# Nanobody mutations at a helix-and-loop site on AlkB

An aspartate on a target helix stood out at this site, hydrogen bonded to tyrosines from both CDR1 and CDR2 of the starting nanobody. The target was alkylated DNA repair dioxygenase AlkB, possibly a single domain of it. All structures and outcomes here were computed predictions, and binding was never measured.

Target sequence: MTERFVSRHDEPLTSNDLEICQRALDGILARLKVGKDTEEAQRAAAIIIELYRQGVHQDKQLVELAAVARGVGNPD

Starting nanobody: QVQLVESGGGLVQPGGRLRLSCAASGFTSDYYVVQWYRQSPGTERELVAAIAVFYGLTDYGDSVKGRFTISRDNAKTTVYLEMNSLKPEDTATYYCSAARNGVEYWGRGTQVTVSS

Here is the predicted structure of the unmutated complex.
């Protein structure tokens, strides 16, 4: 365990937080070749926001973890 | 030059509703974040709601969650704050702000008063 205590970010996300989440969403949608106005994009956005609240604050890590979470449960 | 213009404030009874608008101009794209803040005299400014305009990502302060909804129009030039089940403690000056690449812009504010 690399940290002694990890707490969820429950405070409202500020503009800086949302800018990071936006960059992560750009990255995952580009990787998946999915448009922004799709159900896939909405699901990816929800995953990214939750990962951000759990302490993942780097857009590259958000993209990688969201890709894993999205792909695990939803083969077409 | 970026400009933000709030409108829709007013006097309303407890339990009532209002819709605030924040009209944004001067941005070259819709890739920015809009926030609504409120402030009562003698208090610190409180973040009420935020929306990343391009994707429609939203978040809310705990005191308004479930009662307020932030949204944007289809052209993504106006951001709305729909306020339902209003309480006297929601009385404040409401400001919209926009942020892009760490630069913040602010409107002049609109007054919301909730009283009997």

That aspartate, Asp26, shared its helix with Ser15, Leu18, Glu19, Gln22, Leu25 and Leu29. The nanobody also reached the target's loop around Pro12 and Leu13, along with Lys36, Ala45 and Arg53. Numbering is sequential along each chain, not by an antibody scheme. Each candidate was built from and compared with the baseline, the best design up to that point.

## V33I

Lengthening Val33 in CDR1 to isoleucine was expected to enhance affinity. Valine had packed against target Ser15 and Leu18, and isoleucine extended that contact to Glu19 and Gln22. The extra carbon probably covered more of the helix while preserving a compact, branched shape. Binder Asp59 also gained contact with target Pro12. V33I entered the baseline.

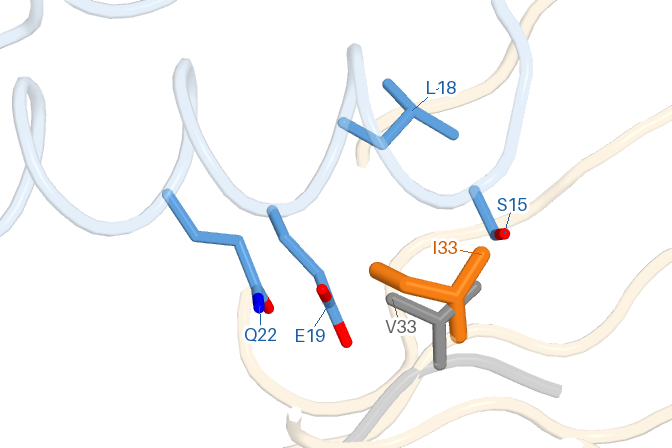
V33I, with the old side chain in gray, the new one in orange, and target Ser15, Leu18, Glu19 and Gln22 in blue. Only one of the repeated predictions is pictured each time, with dashes for its possible hydrogen bonds; some don't hold up in repeat predictions, and the text doesn't count them.

## Y55R

A large reduction in affinity was predicted for Y55R in CDR2. Tyr55 had lain against target Gln22, Leu25, Asp26, Leu29 and Lys36, with a hydrogen bond to Asp26. The arginine candidate could not be placed reliably, so its contacts were unknown. Although arginine can pair with aspartate, it may have been a poor substitute for an aromatic ring beside the leucines. Tyr55 stayed.

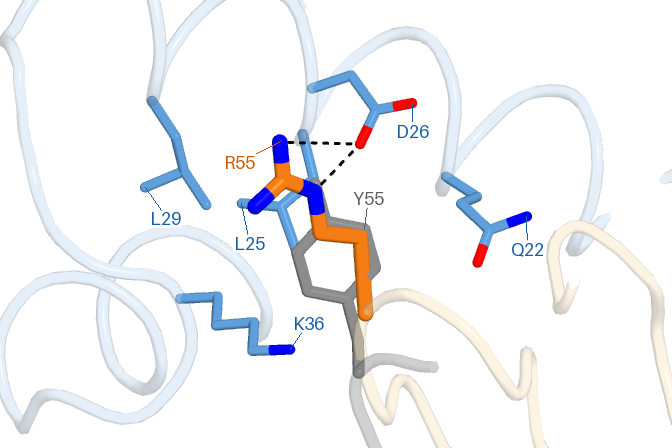
Y55R with target Gln22, Leu25, Asp26, Leu29 and Lys36.

## Y31R and N101G

Together, Y31R in CDR1 and N101G in CDR3 were expected to enhance affinity. Tyr31 had rested on target Gln22 and Asp26 and hydrogen bonded to the latter. Arg31 instead formed a salt bridge with Asp26 and a backbone hydrogen bond to Gln22. Gly101 kept the backbone hydrogen bond that asparagine had made to target Glu19. The new charge pair was a plausible source of the gain, but neither mutation was tested alone. Both were carried forward.

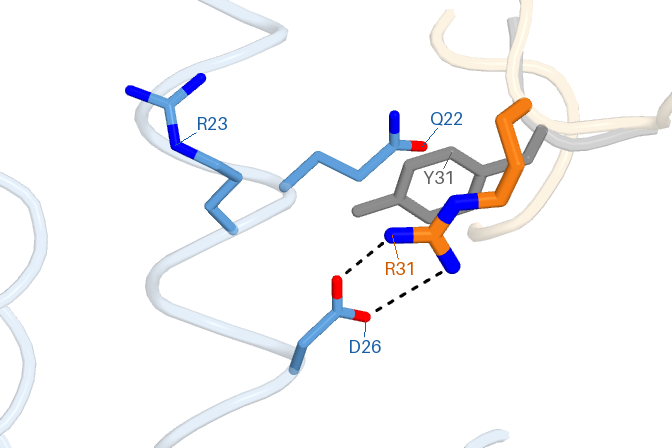
Y31R with target Gln22, Arg23 and Asp26.

## I33Y

Placing tyrosine at binder position 33 was expected to reduce affinity. In this baseline, Ile33 touched target Ser15, Leu18 and Glu19. Tyrosine retained these and added packing and a hydrogen bond with Gln22. Binder Ala52 also met target Leu18, and binder Asp62 made a backbone-to-backbone hydrogen bond with target Asp10.

However, the backbone hydrogen bonds from binder Arg31 to Gln22 and from binder Gly101 to Glu19 disappeared, suggesting that the bulky ring shifted the nanobody's seat on the helix. Ile33 was retained.

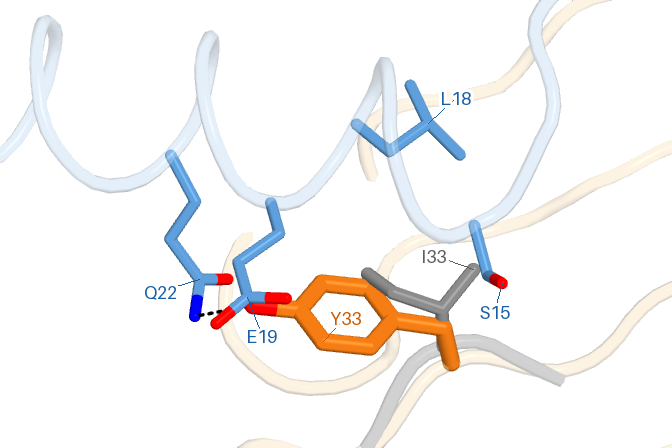
I33Y with target Ser15, Leu18, Glu19 and Gln22.

## R31K

The conservative mutation R31K reduced predicted affinity. Like arginine, lysine made a salt bridge with target Asp26 and a backbone hydrogen bond to Gln22, so the contacts did not explain the difference. Arginine's broad guanidinium group may have offered better geometry for the carboxylate. The baseline kept Arg31.

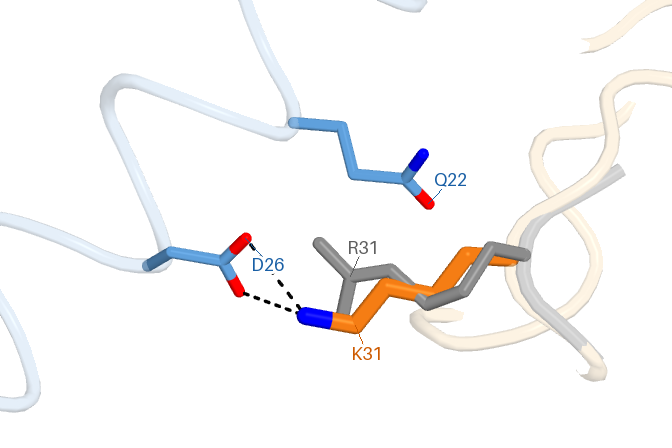
R31K beside target Gln22 and Asp26.

## R31T and D59L

Combining R31T in CDR1 with D59L in CDR2 was expected to reduce affinity sharply, and no dependable complex emerged. Arg31 had paired with target Asp26. Asp59 had paired with target Arg53, touched Pro12 and hydrogen bonded to the backbone of Leu13. Neither replacement could form a salt bridge, and leucine also lacked a side-chain hydrogen bond acceptor. Either mutation or both could have caused the loss, and neither was kept.

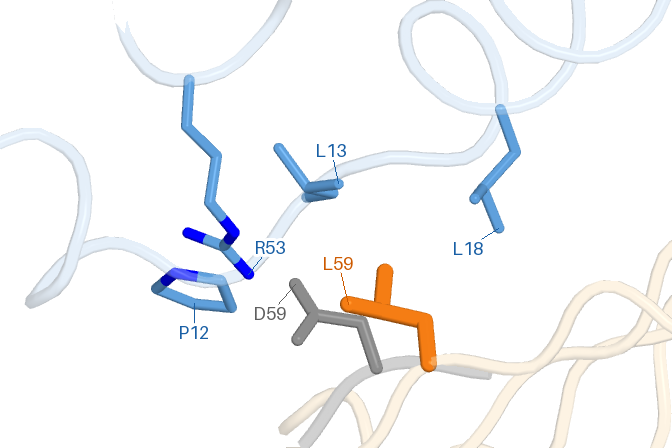
D59L with target Pro12, Leu13, Leu18 and Arg53.

## Q35S

Enhanced affinity was predicted when Gln35 in CDR1 was shortened to serine. Glutamine had packed against target Ser15, whereas serine only grazed it, and binder Asp59 lost its contact with target Pro12. No new interaction accounted for the gain, although a smaller residue may have eased crowding near the start of the helix. Q35S joined the baseline.

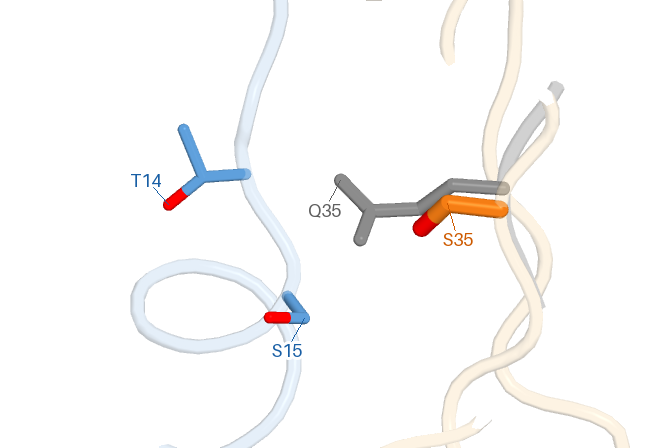
Q35S beside target Thr14 and Ser15.

## F54E

In CDR2, F54E was expected to reduce affinity greatly. Phe54 had leaned on target Lys36. Glutamate formed a salt bridge with that lysine but also brought negative charge close to target Asp26. Repulsion and the loss of aromatic packing probably outweighed the new pairing, and Phe54 remained.

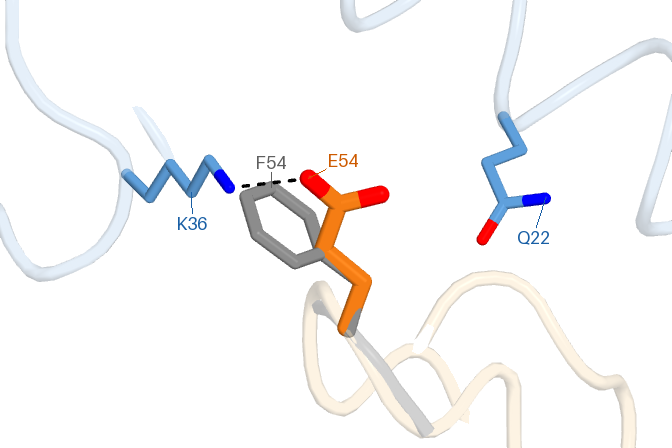
F54E with target Gln22 and Lys36.

## I33P

Predicted affinity fell steeply with I33P. Isoleucine had covered target Ser15, Leu18 and Glu19, while the proline candidate had no trustworthy placement. Proline restricts the backbone and removes its amide hydrogen, so it may have distorted CDR1 as well as giving up packing. It was not adopted.

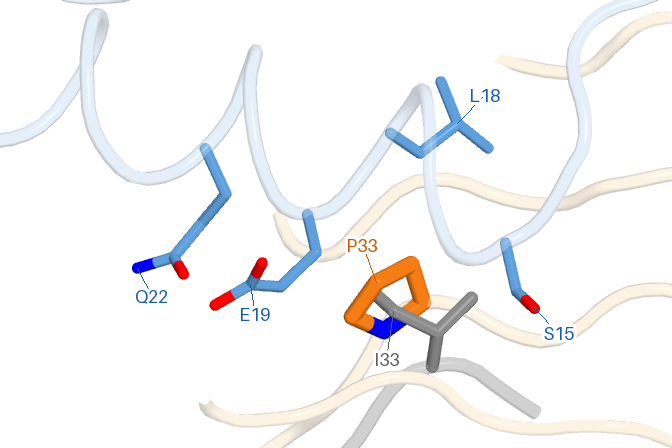
I33P with target Ser15, Leu18, Glu19 and Gln22.

## Y55I

Exchanging binder Tyr55 for isoleucine was expected to reduce affinity severely. Isoleucine still touched target Gln22 and Leu25, but no longer reached Asp26, Leu29 or Lys36, and the hydrogen bond to Asp26 was gone. Binder Arg72 also came near the similarly charged Lys36. Taken with Y55R, this suggested that the position needed tyrosine's combination of a broad ring and a polar tip. The baseline was unchanged.

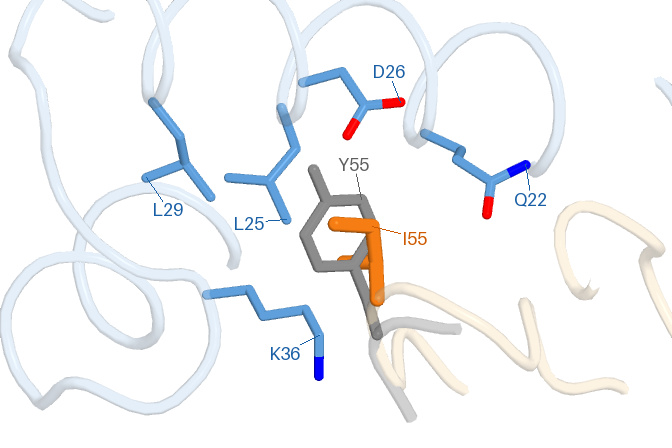
Y55I with target Gln22, Leu25, Asp26, Leu29 and Lys36.

## I33Y with Ser35 present

On the baseline containing Ser35, I33Y was expected to reduce affinity by a wide margin. Tyrosine again added packing and a hydrogen bond at target Gln22, while binder Ala52 and Asp62 touched target Leu18 and Asp10, respectively. Binder Arg31 and Gly101 again lost their backbone hydrogen bonds to the helix. Shrinking residue 35 had apparently not made room for the ring, and isoleucine stayed.

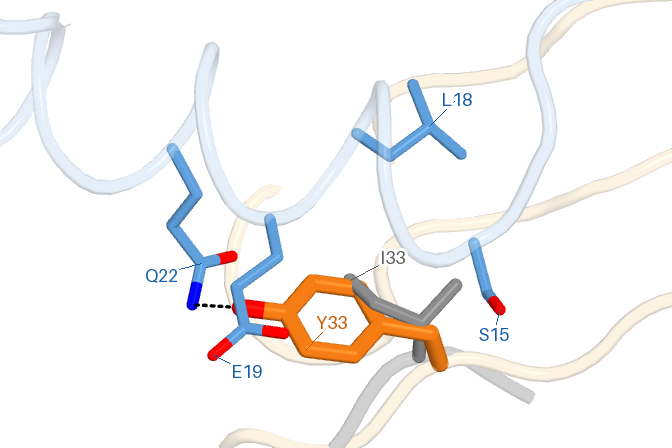
I33Y beside target Ser15, Leu18, Glu19 and Gln22.

## A50T

The CDR2 mutation A50T left expected affinity essentially unchanged. Alanine had only brushed target Leu13 and Leu18. Threonine settled against Leu18, and binder Asp59 regained contact with target Pro12. The position seemed to tolerate a little more bulk without benefiting from it, so the baseline kept Ala50.

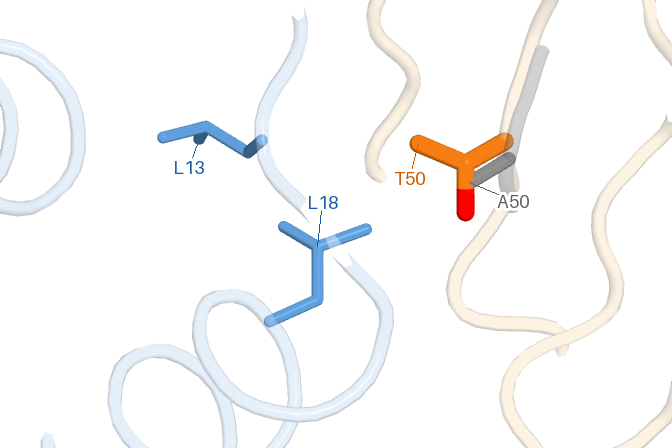
A50T with target Leu13 and Leu18.

## I51R

Reduced affinity was expected from I51R in CDR2. Both side chains had only marginal contact with target Leu18, and the sole addition was binder Asp59 touching target Pro12. These contacts left the loss unexplained. This position usually faces into the nanobody fold, where a charge could have unsettled the loop. The mutation was set aside.

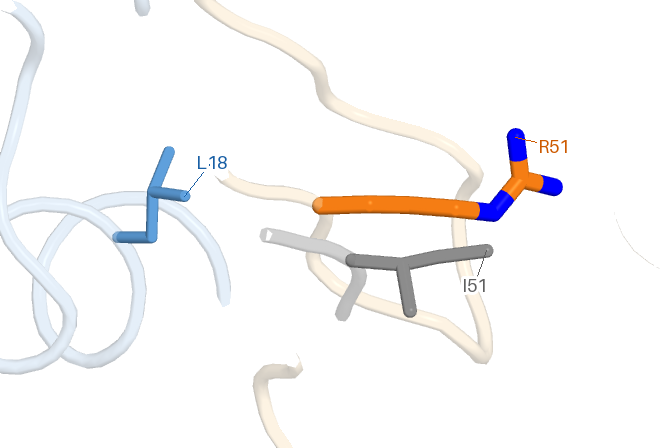
I51R with target Leu18.

## L57W

Enlarging Leu57 in CDR2 to tryptophan was expected to reduce affinity. In the baseline, leucine packed against target Leu25. Tryptophan also reached Cys21, Gln22, Ala45 and Ile49, and binder Asp59 picked up target Pro12. The wider contact did not account for the result, though the large ring may have fitted with some strain. Leu57 was kept.

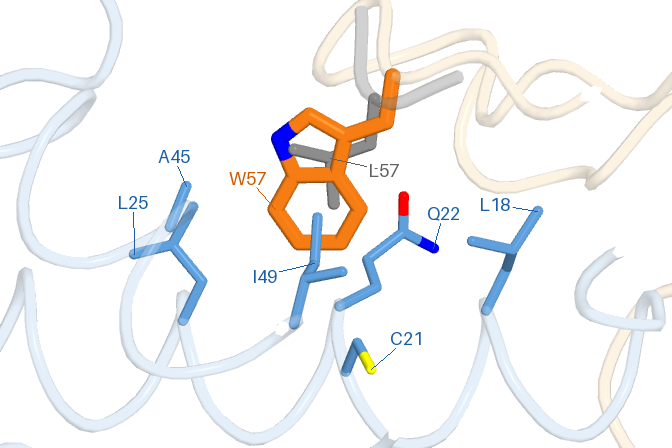
L57W with target Leu18, Cys21, Gln22, Leu25, Ala45 and Ile49.

## R31E

R31E, a charge reversal in CDR1, was expected to reduce affinity drastically. Arg31 had formed a salt bridge with target Asp26 and a backbone hydrogen bond to Gln22, while the glutamate candidate's placement was too uncertain to assign contacts. Glutamate probably turned attraction to Asp26 into repulsion, which fitted the milder loss seen when lysine preserved the positive charge. Arg31 stayed in the baseline.

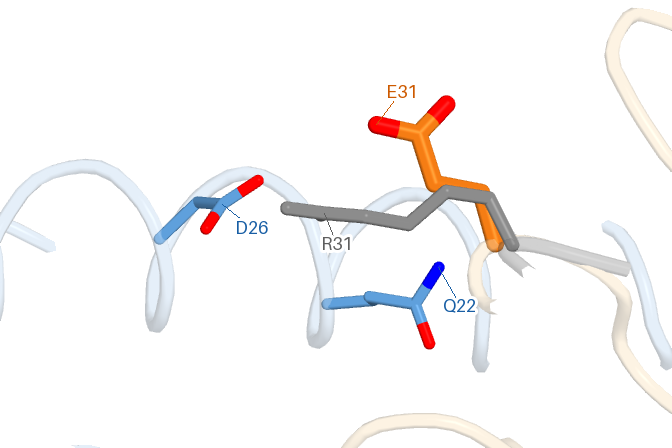
R31E with target Gln22 and Asp26.

## G102W

With G102W in CDR3, predicted affinity declined. Glycine had lightly touched target Glu19, whereas tryptophan found no consistent partner, although binder Asp59 gained contact with target Pro12. The loop may have lost useful flexibility without any packing of its own in return. Gly102 remained.

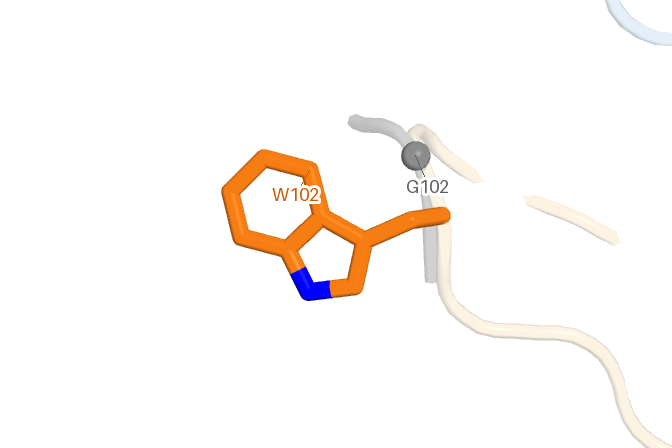
G102W, with no target residue close enough to be drawn.

## The resulting design: Y31R, V33I, Q35S and N101G

The best design carried these four mutations and was expected to have much higher affinity than the starting nanobody. Its interface was predicted with confidence.

Final nanobody: QVQLVESGGGLVQPGGRLRLSCAASGFTSDRYIVSWYRQSPGTERELVAAIAVFYGLTDYGDSVKGRFTISRDNAKTTVYLEMNSLKPEDTATYYCSAARGGVEYWGRGTQVTVSS

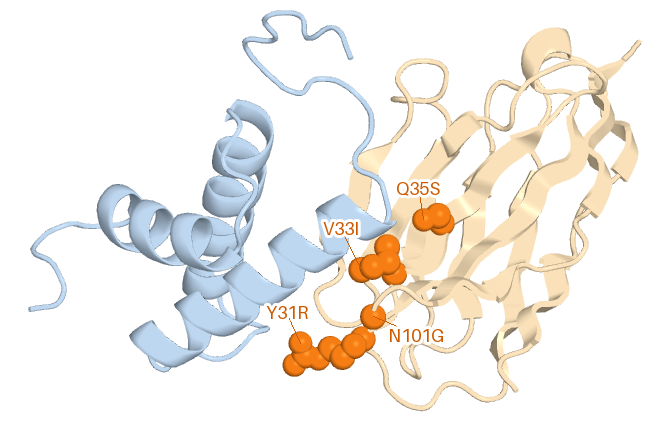
The whole final complex, with the target in pale blue, the binder in pale orange, and side chains that differ from the start as orange spheres.

## What the predictions favored

Around target Asp26, the predictions favored arginine at binder position 31 for a salt bridge and tyrosine at 55 for a hydrogen bond and packing across Leu25 and Leu29. Nearby, aromatic Phe54 on the binder covered target Lys36, and medium-sized Leu57 met Leu25. Toward the start of the helix, the preferred binder residues were a branched hydrophobic isoleucine at 33 and a small serine at 35.

Binder Leu47 rested on target Pro12 and Thr14, acidic Asp59 linked target Leu13 and Arg53, and the Gly101 backbone bonded to target Glu19. Their individual contributions were not isolated.

The predictions disfavored negative charge near Asp26, proline or tyrosine at binder position 33, arginine at 51, and tryptophan at 57 or 102. Added contact alone was a poor guide to expected affinity, particularly when it came at the cost of backbone hydrogen bonds to the helix.